The target is an N-acetyltransferase domain-containing protein.

Target sequence: MDEIKIDLNNCCMEVVSEESASIFSGFTSGSPEIDRYFREDAASDPRNVCYAFCNQENGDVIGLAALCCSGINLDDAKLVELIPSIKIDYFAVSEKYQDIELSGSDDPEERYFVSDAFLSFLIKEIREITESYLGATHIVLYSVPDAVHFYKRNLFGDFEEFMKPEQYRYLDGCKPMYMAL

Starting minibinder sequence: MTTYEALLEAIKKPDFEEAYKAFKEIYKKETGKKELSKEEKRLIRDYVATIRPDKPGREEEIKKFIKLFK

The predicted pose of the binder on its target:
């Protein structure tokens, strides 16, 4: 096949269970740190629930994500408050599917990639969690510098000055970002 | 053909861009807007990408999209 064509109607999000955890070993994003997490840690990580974005037409795993419970600490003068949030701890697109465009527009503002669709599917999963299973009002993540533009075009914002990031799970050099649900 | 039926036919198309254009044009017509914000365009794309024609709940998702016409 000279180019990959994707029908999103044949794509789905699935929770990765113990029965399906073998998909982790074959996944390659091109980031050694992320690939190591999924291959070595994800199946036994009690803090994350992992999701696969699958192309059901050919059986490919387009992407993997890991979600966990988190929060945004508000520290404004005399008050400390926690905003309950869902964290996107890991978000990775398979090398095969990186930079594949779903849009046909010449307008840069209208371009839409497979990675954007995967994030849209993941956000829909998060909304279902927070509407039916576990109360939270925001999504939070800590973006590597190279991915900040990706999250910004998907309507994530930078933390405000009074928003405090997580201390222990915050990678140095990452940018804390959020969106309201 | 109703708005609901037109949207349903649009999401059956395998080509994302064709479905997006159809949803966008219906949204513009029903809201009376000539131009859409970046936020509105992303919202429309999210609906087009994630409505699953072969799963329960697509009728509810299309109805949610129609409610945006206010």
């Amino acid at each position: 096949m000279d180019e990959i064509k994707i029908d999103l109607n044949n794509c789905c999000m699935e929770v990765v269970s113990e029965e399906s955890a073998s998909i982790f070993s074959g996944f390659t994003s091109g980031s050694p740190e992320i690939d190591r997490y999924f291959r070595e840690d994800a199946a036994s990580d009690p803090r994350n629930v992992c999701y696969a974005f699958c192309n059901q037409e050919n059986g490919d795993v387009i992407g993997l994500a890991a979600l966990c419970c988190s929060g945004i600490n508000l520290d404004d003068a005399k008050l400390v408050e926690l905003i309950p949030s869902i964290k996107i701890d890991y978000f990775a697109v398979s090398e095969k599917y990186q930079d594949i465009e779903l849009s046909g527009s010449d307008d840069p503002e209208e371009r839409y990639f497979v990675s954007d669709a995967f994030l849209s599917f993941l956000i829909k999963e998060i909304r279902e969690i927070t509407e039916s299973y576990l109360g939270a009002t925001h999504i939070v993540l800590y973006s590597v510098p190279d991915a900040v533009h990706f999250y910004k075009r998907n309507l994530f914002g930078d933390f405000e000055e009074f928003m405090k990031p997580e201390q222990y799970r915050y990678l140095d050099g990452c940018k804390p970002m959020y969106m309201a649900l | 053909m109703t708005t609901y039926e037109a949207l349903l036919e649009a999401i059956k198309k395998p080509d994302f861009e064709e479905a997006y254009k159809a949803f966008k044009e219906i949204y513009k017509k029903e809201t009376g807007k000539k131009e859409l914000s970046k936020e509105e365009k992303r919202l429309i794309r999210d609906y087009v990408a994630t409505i699953r024609p072969d799963k329960p709940g697509r009728e509810e998702e299309i109805k949610k999209f129609i409610k945006l016409f206010k």

All structures and binding effects described here are computed predictions, and none has been measured.

## Step 1: R42E

Q: Is R42E predicted to improve recognition of the target?

A: No, predicted recognition worsens greatly, and the change is dropped. Arg42, in the binder's third helix, rests against the target's Tyr112 and Leu155, close to the like charge of Arg153. Glutamate might seem a better neighbour for that arginine, yet the variant cannot be placed reliably on the target. The long, positive side chain probably contributes more than the repulsion costs.

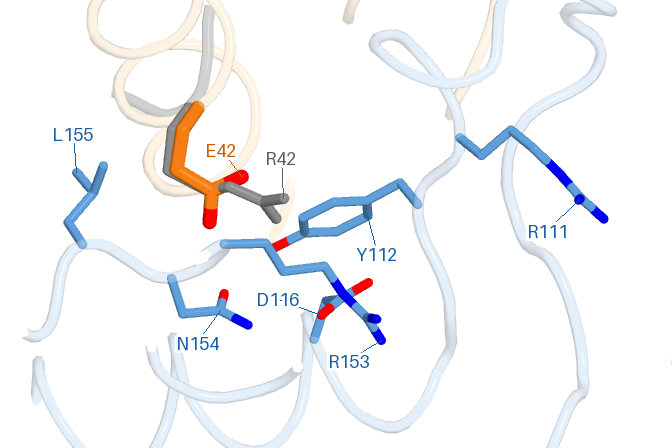
R42E, with the old side chain in gray, the new one in orange, and target residues including Tyr112, Asp116, Arg153 and Leu155 in blue. Dashes in these pictures mark polar contacts in a single prediction; the text counts only contacts that most of the models share.

## Step 2: E17M

Q: Following E17M, how does the binder compare with the best design so far?

A: It is predicted to bind worse, so Glu17 stays. This second-helix glutamate touches the target's Ser103 and hydrogen-bonds to the backbone of Gly104. Methionine keeps only the Ser103 contact. Elsewhere, the binder loses two hydrogen bonds to target Asn9 and its contact with Leu102. A long, greasy side chain may be ill suited to this polar stretch of loop.

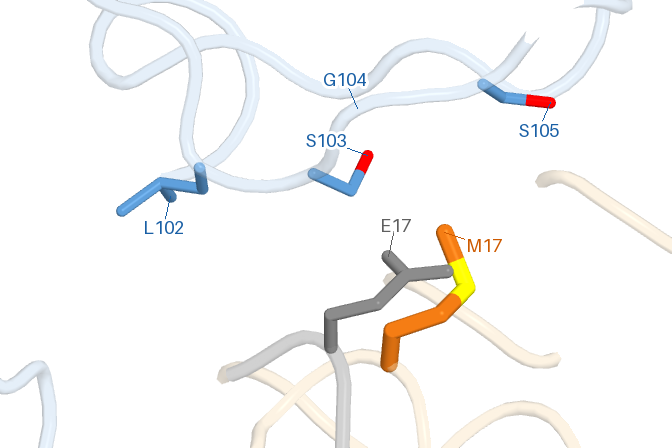
E17M beside target residues Leu102, Ser103, Gly104 and Ser105.

## Step 3: R52H

Q: Is R52H likely to hurt the interaction with the target?

A: No, the modelled interaction stays about the same, and the change is not kept. From a binder loop, Arg52 hydrogen-bonds to the backbone of the target's Asn9 and Cys11. Histidine gives up both bonds but still touches Asn9 and adds contact with target Phe121, which may make up the difference.

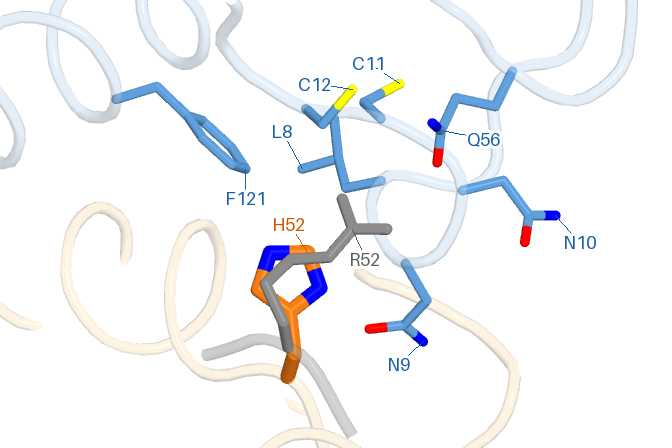
R52H with target residues including Asn9, Cys11 and Phe121.

## Step 4: E17A

Q: How would you describe the impact of E17A on binding?

A: Negligible, according to the prediction, and Glu17 remains. Alanine still touches the target's Ser103, although the hydrogen bond to Gly104 disappears. Elsewhere, binder Lys41 gains a salt bridge with target Asp107, while binder Arg52 loses its bonds to the target backbone. The Gly104 bond thus looks dispensable, suggesting that methionine's cost has more to do with its bulk.

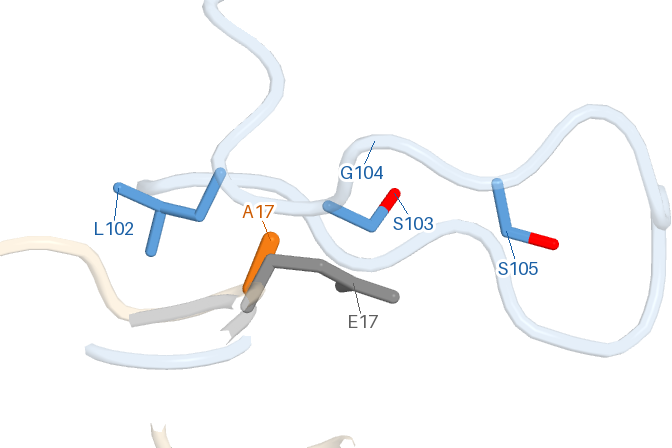
E17A next to the target loop from Leu102 to Ser105.

## Step 5: A49I

Q: Compared with the best design so far, does the A49I version have improved binding?

A: No, predicted binding is on a par, so Ala49 stays. This third-helix alanine touches only the target's Tyr112, whereas isoleucine also reaches Leu8, Ala117, Ser120 and Phe121. However, the binder loses hydrogen bonds to target Asn9 and Gly104 and contact with Leu102. Filling this largely hydrophobic space may shift the binder enough to cancel the benefit.

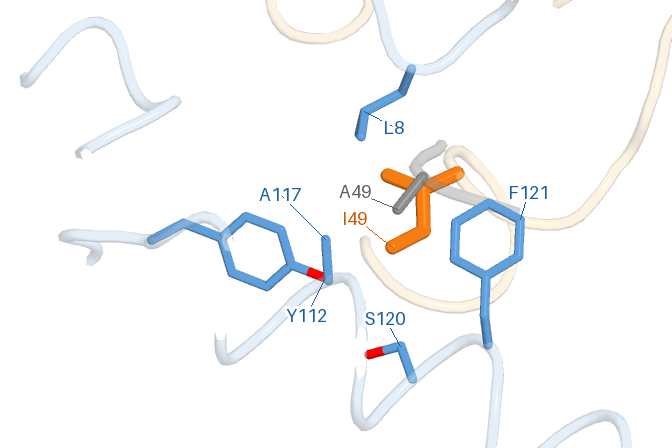
A49I among target residues Leu8, Tyr112, Ala117, Ser120 and Phe121.

## Step 6: K41Y

Q: In what direction, if any, would K41Y move binding?

A: Sharply downward in the prediction, and the change is discarded. Lys41, on the binder's third helix, lies against the target's Glu110 and forms a salt bridge with it. The tyrosine variant yields no trustworthy bound structure, so its contacts are unknown. A bulky, neutral ring is plausibly a poor substitute for a flexible, positive side chain beside this acidic loop.

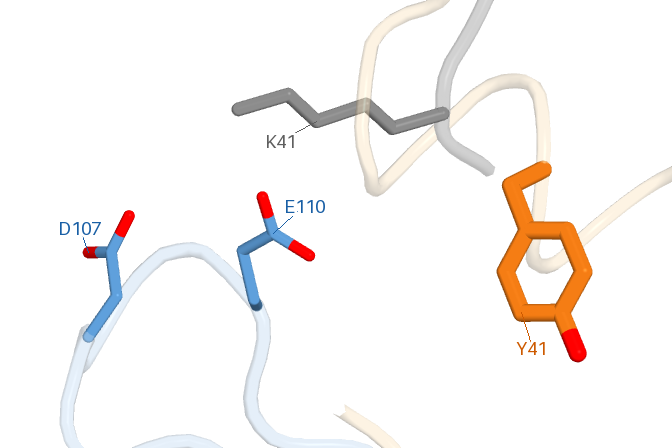
K41Y laid onto the earlier design's pose, with target residues Asp107 and Glu110.

## Step 7: E39Q

Q: Does E39Q confer improved recognition of the target?

A: No, computed recognition is essentially unaffected, and Glu39 is retained. Glutamate and glutamine at this third-helix position both lean on the target's Leu155. They are similar in shape and the glutamate has no salt bridge to the target, so its charge probably matters little.

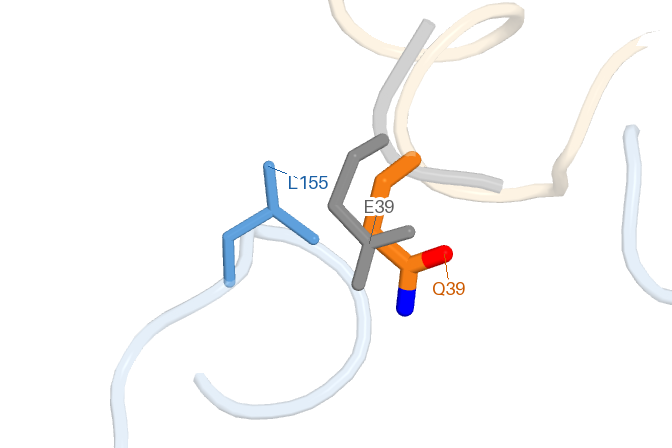
E39Q beside target residue Leu155.

## Step 8: P53F

Q: After P53F, how does binding compare with that of the best design so far?

A: It is expected to be comparable, and the change is set aside. The binder's loop residue Pro53 touches target Asn9, while phenylalanine lies against Cys11, Cys12, Met13 and Phe121 instead. The binder also gains a salt bridge to target Asp7 and a hydrogen bond to Tyr112, but loses hydrogen bonds to Glu110 and Lys124. The ring seems to rearrange the interface without a net benefit.

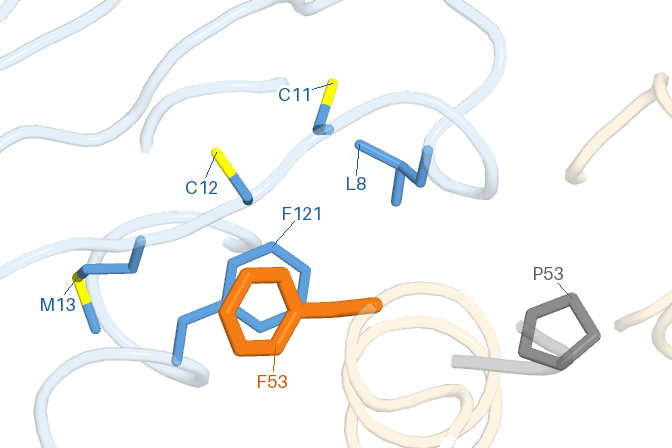
P53F, with the old binder laid onto the new pose, near target residues Leu8, Cys11, Cys12, Met13 and Phe121.

## Step 9: E17L

Q: Could you tell me whether E17L is likely to hurt the interaction?

A: Yes, it is predicted to hurt, and Glu17 stays. The glutamate contacts the target's Ser103 and Gly104, but the leucine variant's placement is too uncertain for a comparison of contacts. Together with methionine and alanine, the result suggests that this site tolerates a small nonpolar side chain better than a large one.

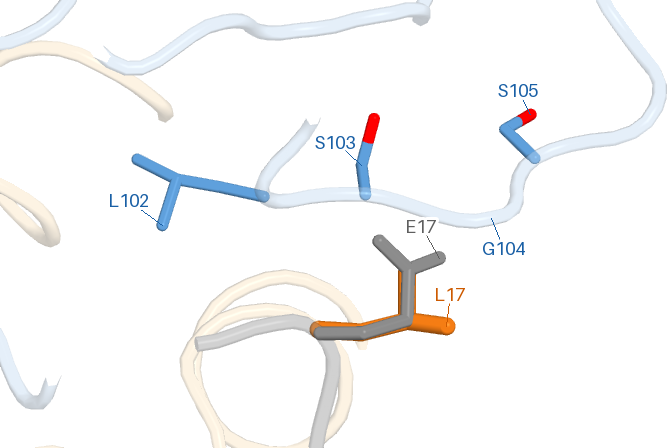
E17L with target residues Leu102, Ser103, Gly104 and Ser105.

## Step 10: F16Y

Q: What impact does F16Y have on binding?

A: A positive one in the prediction, and this variant becomes the best design so far. On the binder's second helix, tyrosine sits against the target's Leu8, Leu102 and Tyr112, just as phenylalanine does. Binder Asp46 gains a hydrogen bond to target Tyr112, while binder Glu17 loses its bond to target Gly104, and binder Tyr20 and Lys24 lose their links to target Glu110. The aromatic fit is preserved, but the contacts do not clearly explain the gain.

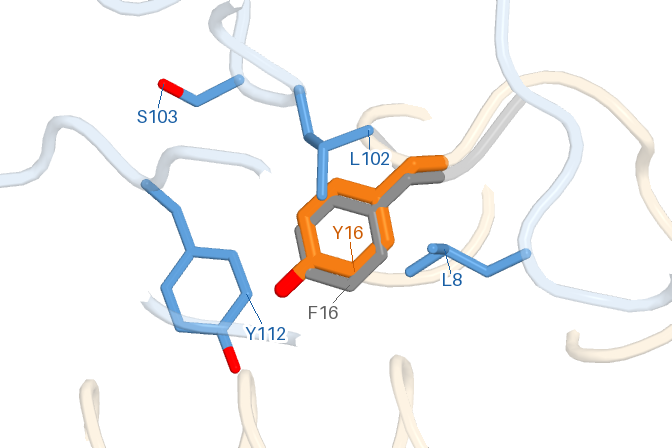
F16Y among target residues Leu8, Leu102, Ser103 and Tyr112.

## Step 11: P53I

Q: Does adding P53I improve on the best design so far, which now carries F16Y?

A: No, modelled binding is about level, so Pro53 remains. The proline rests on the target's Asn9, and isoleucine only grazes that residue. The larger hydrophobic side chain appears to find nothing to bury itself against in this pose.

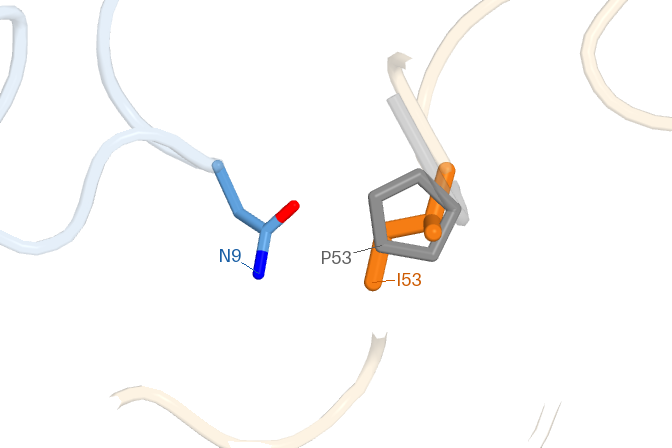
P53I near target residue Asn9.

## Step 12: E17Q

Q: Which way, if at all, would E17Q move binding?

A: Predicted binding falls steeply, and the change is rejected. Glutamine touches the target's Ser103 as glutamate does, so the differences lie elsewhere. Binder Lys38 and Arg42 lose their salt bridges to target Glu109 and Asp116, respectively, and binder Asp46 loses its bond to target Tyr112. New contacts from binder Lys24 and Arg45 apparently do not compensate. Since the two side chains are nearly the same size, removing the charge may alter how the binder sits.

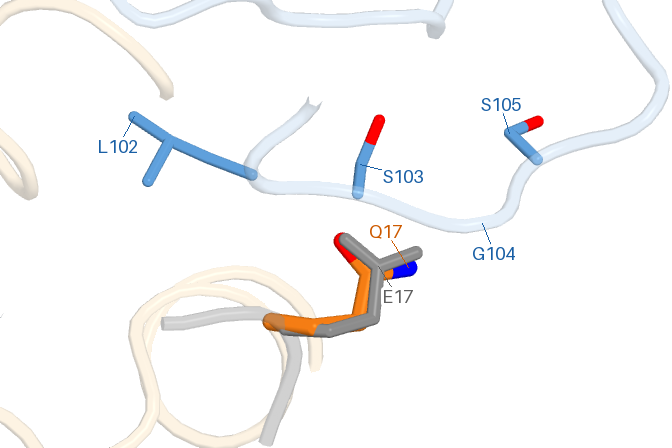
E17Q alongside target residues Leu102 to Ser105.

## Step 13: R52K

Q: Does R52K give better recognition of the target?

A: No, recognition is predicted to worsen, and Arg52 is kept. In the best design so far, the arginine touches the target's Asn9 and Phe121 and hydrogen-bonds to the Cys11 backbone. Lysine preserves the last two contacts but leaves Asn9. Binder Lys38 also loses its salt bridge, although Tyr20 and Lys24 reconnect with target Glu110. Because the tolerated histidine keeps the Asn9 contact, a flat group here may matter more than positive charge.

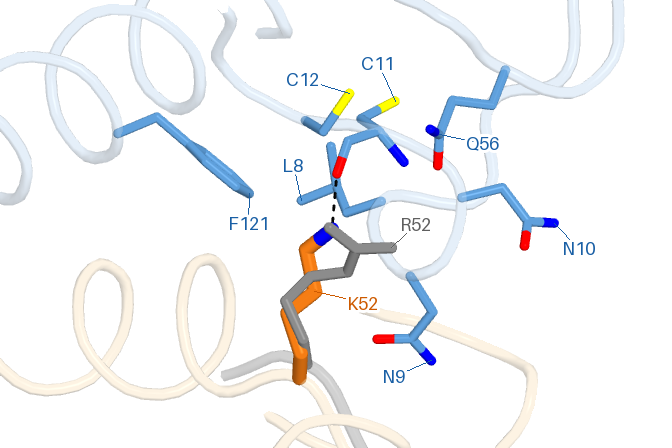
R52K with target residues including Leu8, Asn9, Cys11 and Phe121.

## Step 14: K38R

Q: Following K38R, how does the binder stand against the best design so far?

A: It is predicted to bind comparably, and the change is not adopted. Lys38, in the binder's third helix, forms a salt bridge with the target's Glu109. Arginine touches that glutamate without forming the bridge. A positive charge nearby may be enough, or this pairing may simply contribute little.

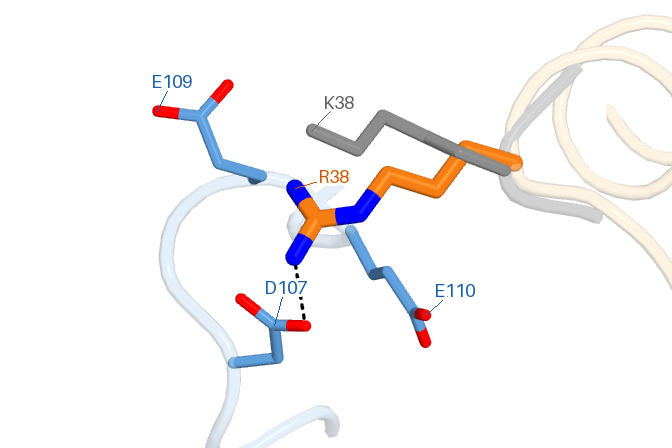
K38R near target residues Asp107, Glu109 and Glu110.

## Step 15: E39M

Q: Would E39M be likely to harm the interaction?

A: No, the computed interaction hardly moves, and Glu39 stays. The glutamate lies against the target's Leu155, whereas methionine only brushes it, despite being a natural partner for leucine. With glutamine also making little difference, this binder position looks peripheral.

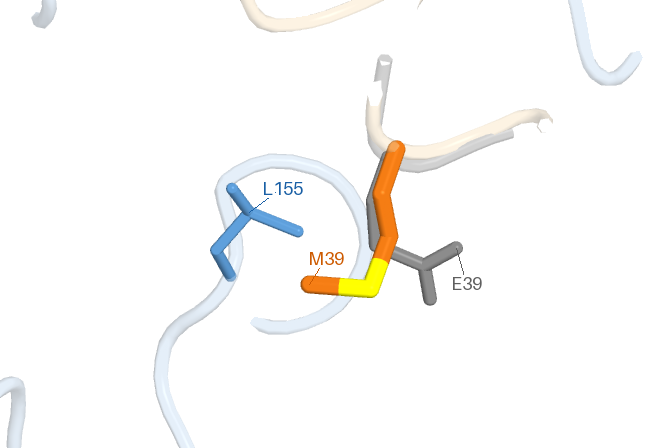
E39M next to target residue Leu155.

## Step 16: E17H

Q: How would you describe the effect of E17H on binding?

A: Strongly negative, as modelled, so the change is dropped. Glutamate here touches only the target's Ser103, while histidine also reaches Gly104 and Ser105. Although contacts with target Glu110 are gained, binder Tyr16 comes away from target Leu8, binder Arg42 leaves target Tyr112, and binder Lys38 loses its salt bridge. Accommodating the ring may come at the expense of more valuable contacts.

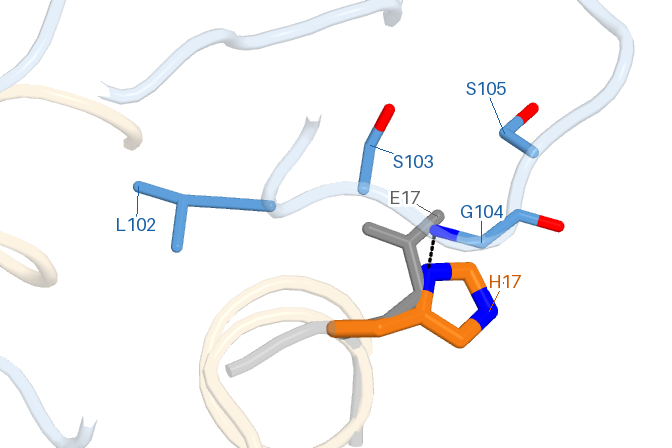
E17H against target residues Leu102, Ser103, Gly104 and Ser105.

## Step 17: T50I

Q: Compared with the best design so far, has the T50I version improved in binding?

A: Yes, predicted binding improves greatly, and T50I is carried forward with F16Y. Thr50, on the binder's third helix, touches the target's Ser120 and Phe121, and its backbone hydrogen-bonds to Lys124. Isoleucine loses that bond but nestles against all three residues. A fully nonpolar side chain probably suits the phenyl ring and the lysine's hydrocarbon stem better than one bearing a hydroxyl. The binder's Glu17, Tyr20 and Lys24 also regain their polar links to target Gly104 and Glu110.

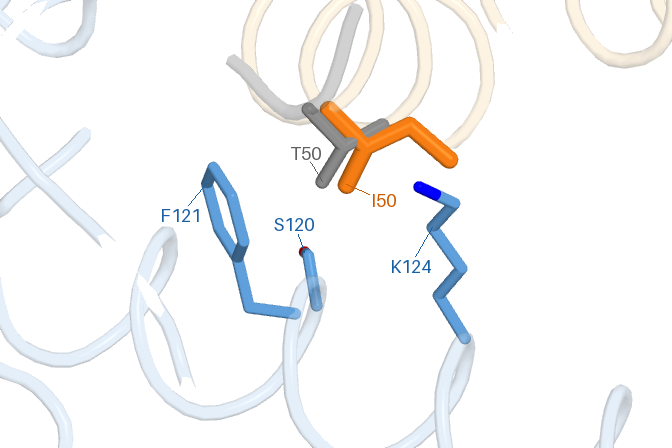
T50I beside target residues Ser120, Phe121 and Lys124.

## Step 18: P53I

Q: With Ile50 in place, in what direction, if any, would P53I move binding?

A: In neither direction: predicted binding stays about where it is, and Pro53 is retained. The proline now only skims the target's Asn9, while isoleucine reaches the target's Leu8, Phe53 and Phe121. Binder Ile11 and Arg42 gain contacts, but binder Tyr20 and Lys24 lose their links to target Glu110, and binder Glu39 leaves target Leu155. As with phenylalanine here, gains and losses appear to cancel.

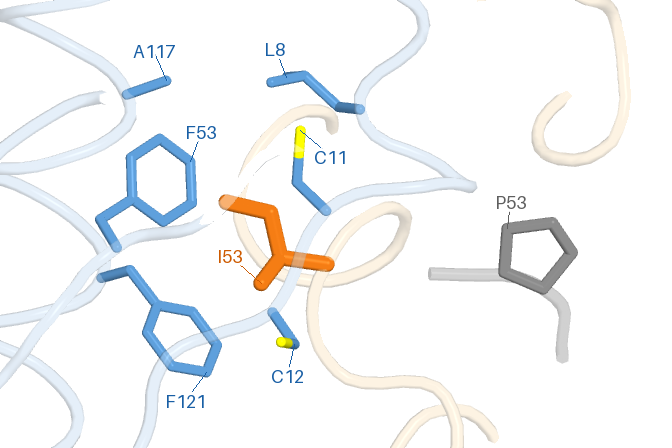
P53I, with the old binder laid onto the new pose, among target residues including Leu8, Phe53 and Phe121.

## The resulting design

The best design overall carries F16Y and T50I. It is predicted to bind far better than the starting design, and its interface is modelled with confidence.

Final sequence: MTTYEALLEAIKKPDYEEAYKAFKEIYKKETGKKELSKEEKRLIRDYVAIIRPDKPGREEEIKKFIKLFK

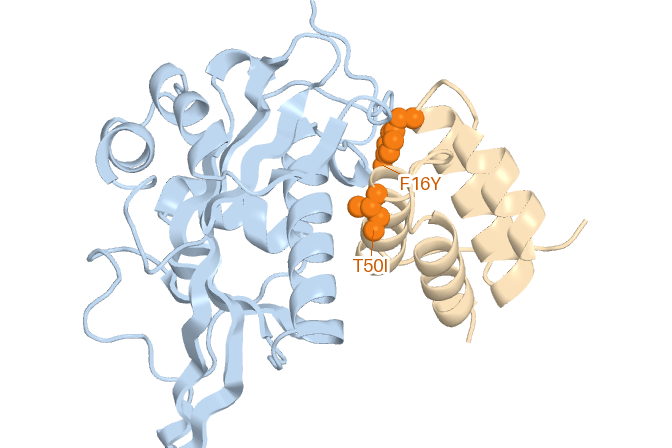
The whole final complex, with the target in pale blue, the binder in pale orange, and the side chains changed by F16Y and T50I as orange spheres.

## What this target wants

The predictions favor two hydrophobic anchors on the binder. One is isoleucine at position 50, against the target helix bearing Ser120, Phe121 and Lys124. The other is an aromatic ring at position 16, preferably tyrosine, against the target's Leu8, Leu102 and Tyr112.

They also favor positive side chains facing the target's acidic residues, notably binder Lys41 at target Glu110 and binder Arg42 at target Asp116. The binder's Tyr20, Lys24, Arg45 and Asp46 add polar contacts, though no step tests them directly. Binder position 17 does best with glutamate, with alanine tolerated in the starting design, and position 52 accepts arginine or, in the starting design, histidine.

The predictions argue against reversing the charge at position 42, placing tyrosine at 41 or lysine at 52, and putting a sizeable uncharged side chain at 17. The changes tried at 38, 39, 49 and 53 make little difference, even when they add contacts, so extra bulk is best judged by its effect on the whole interface.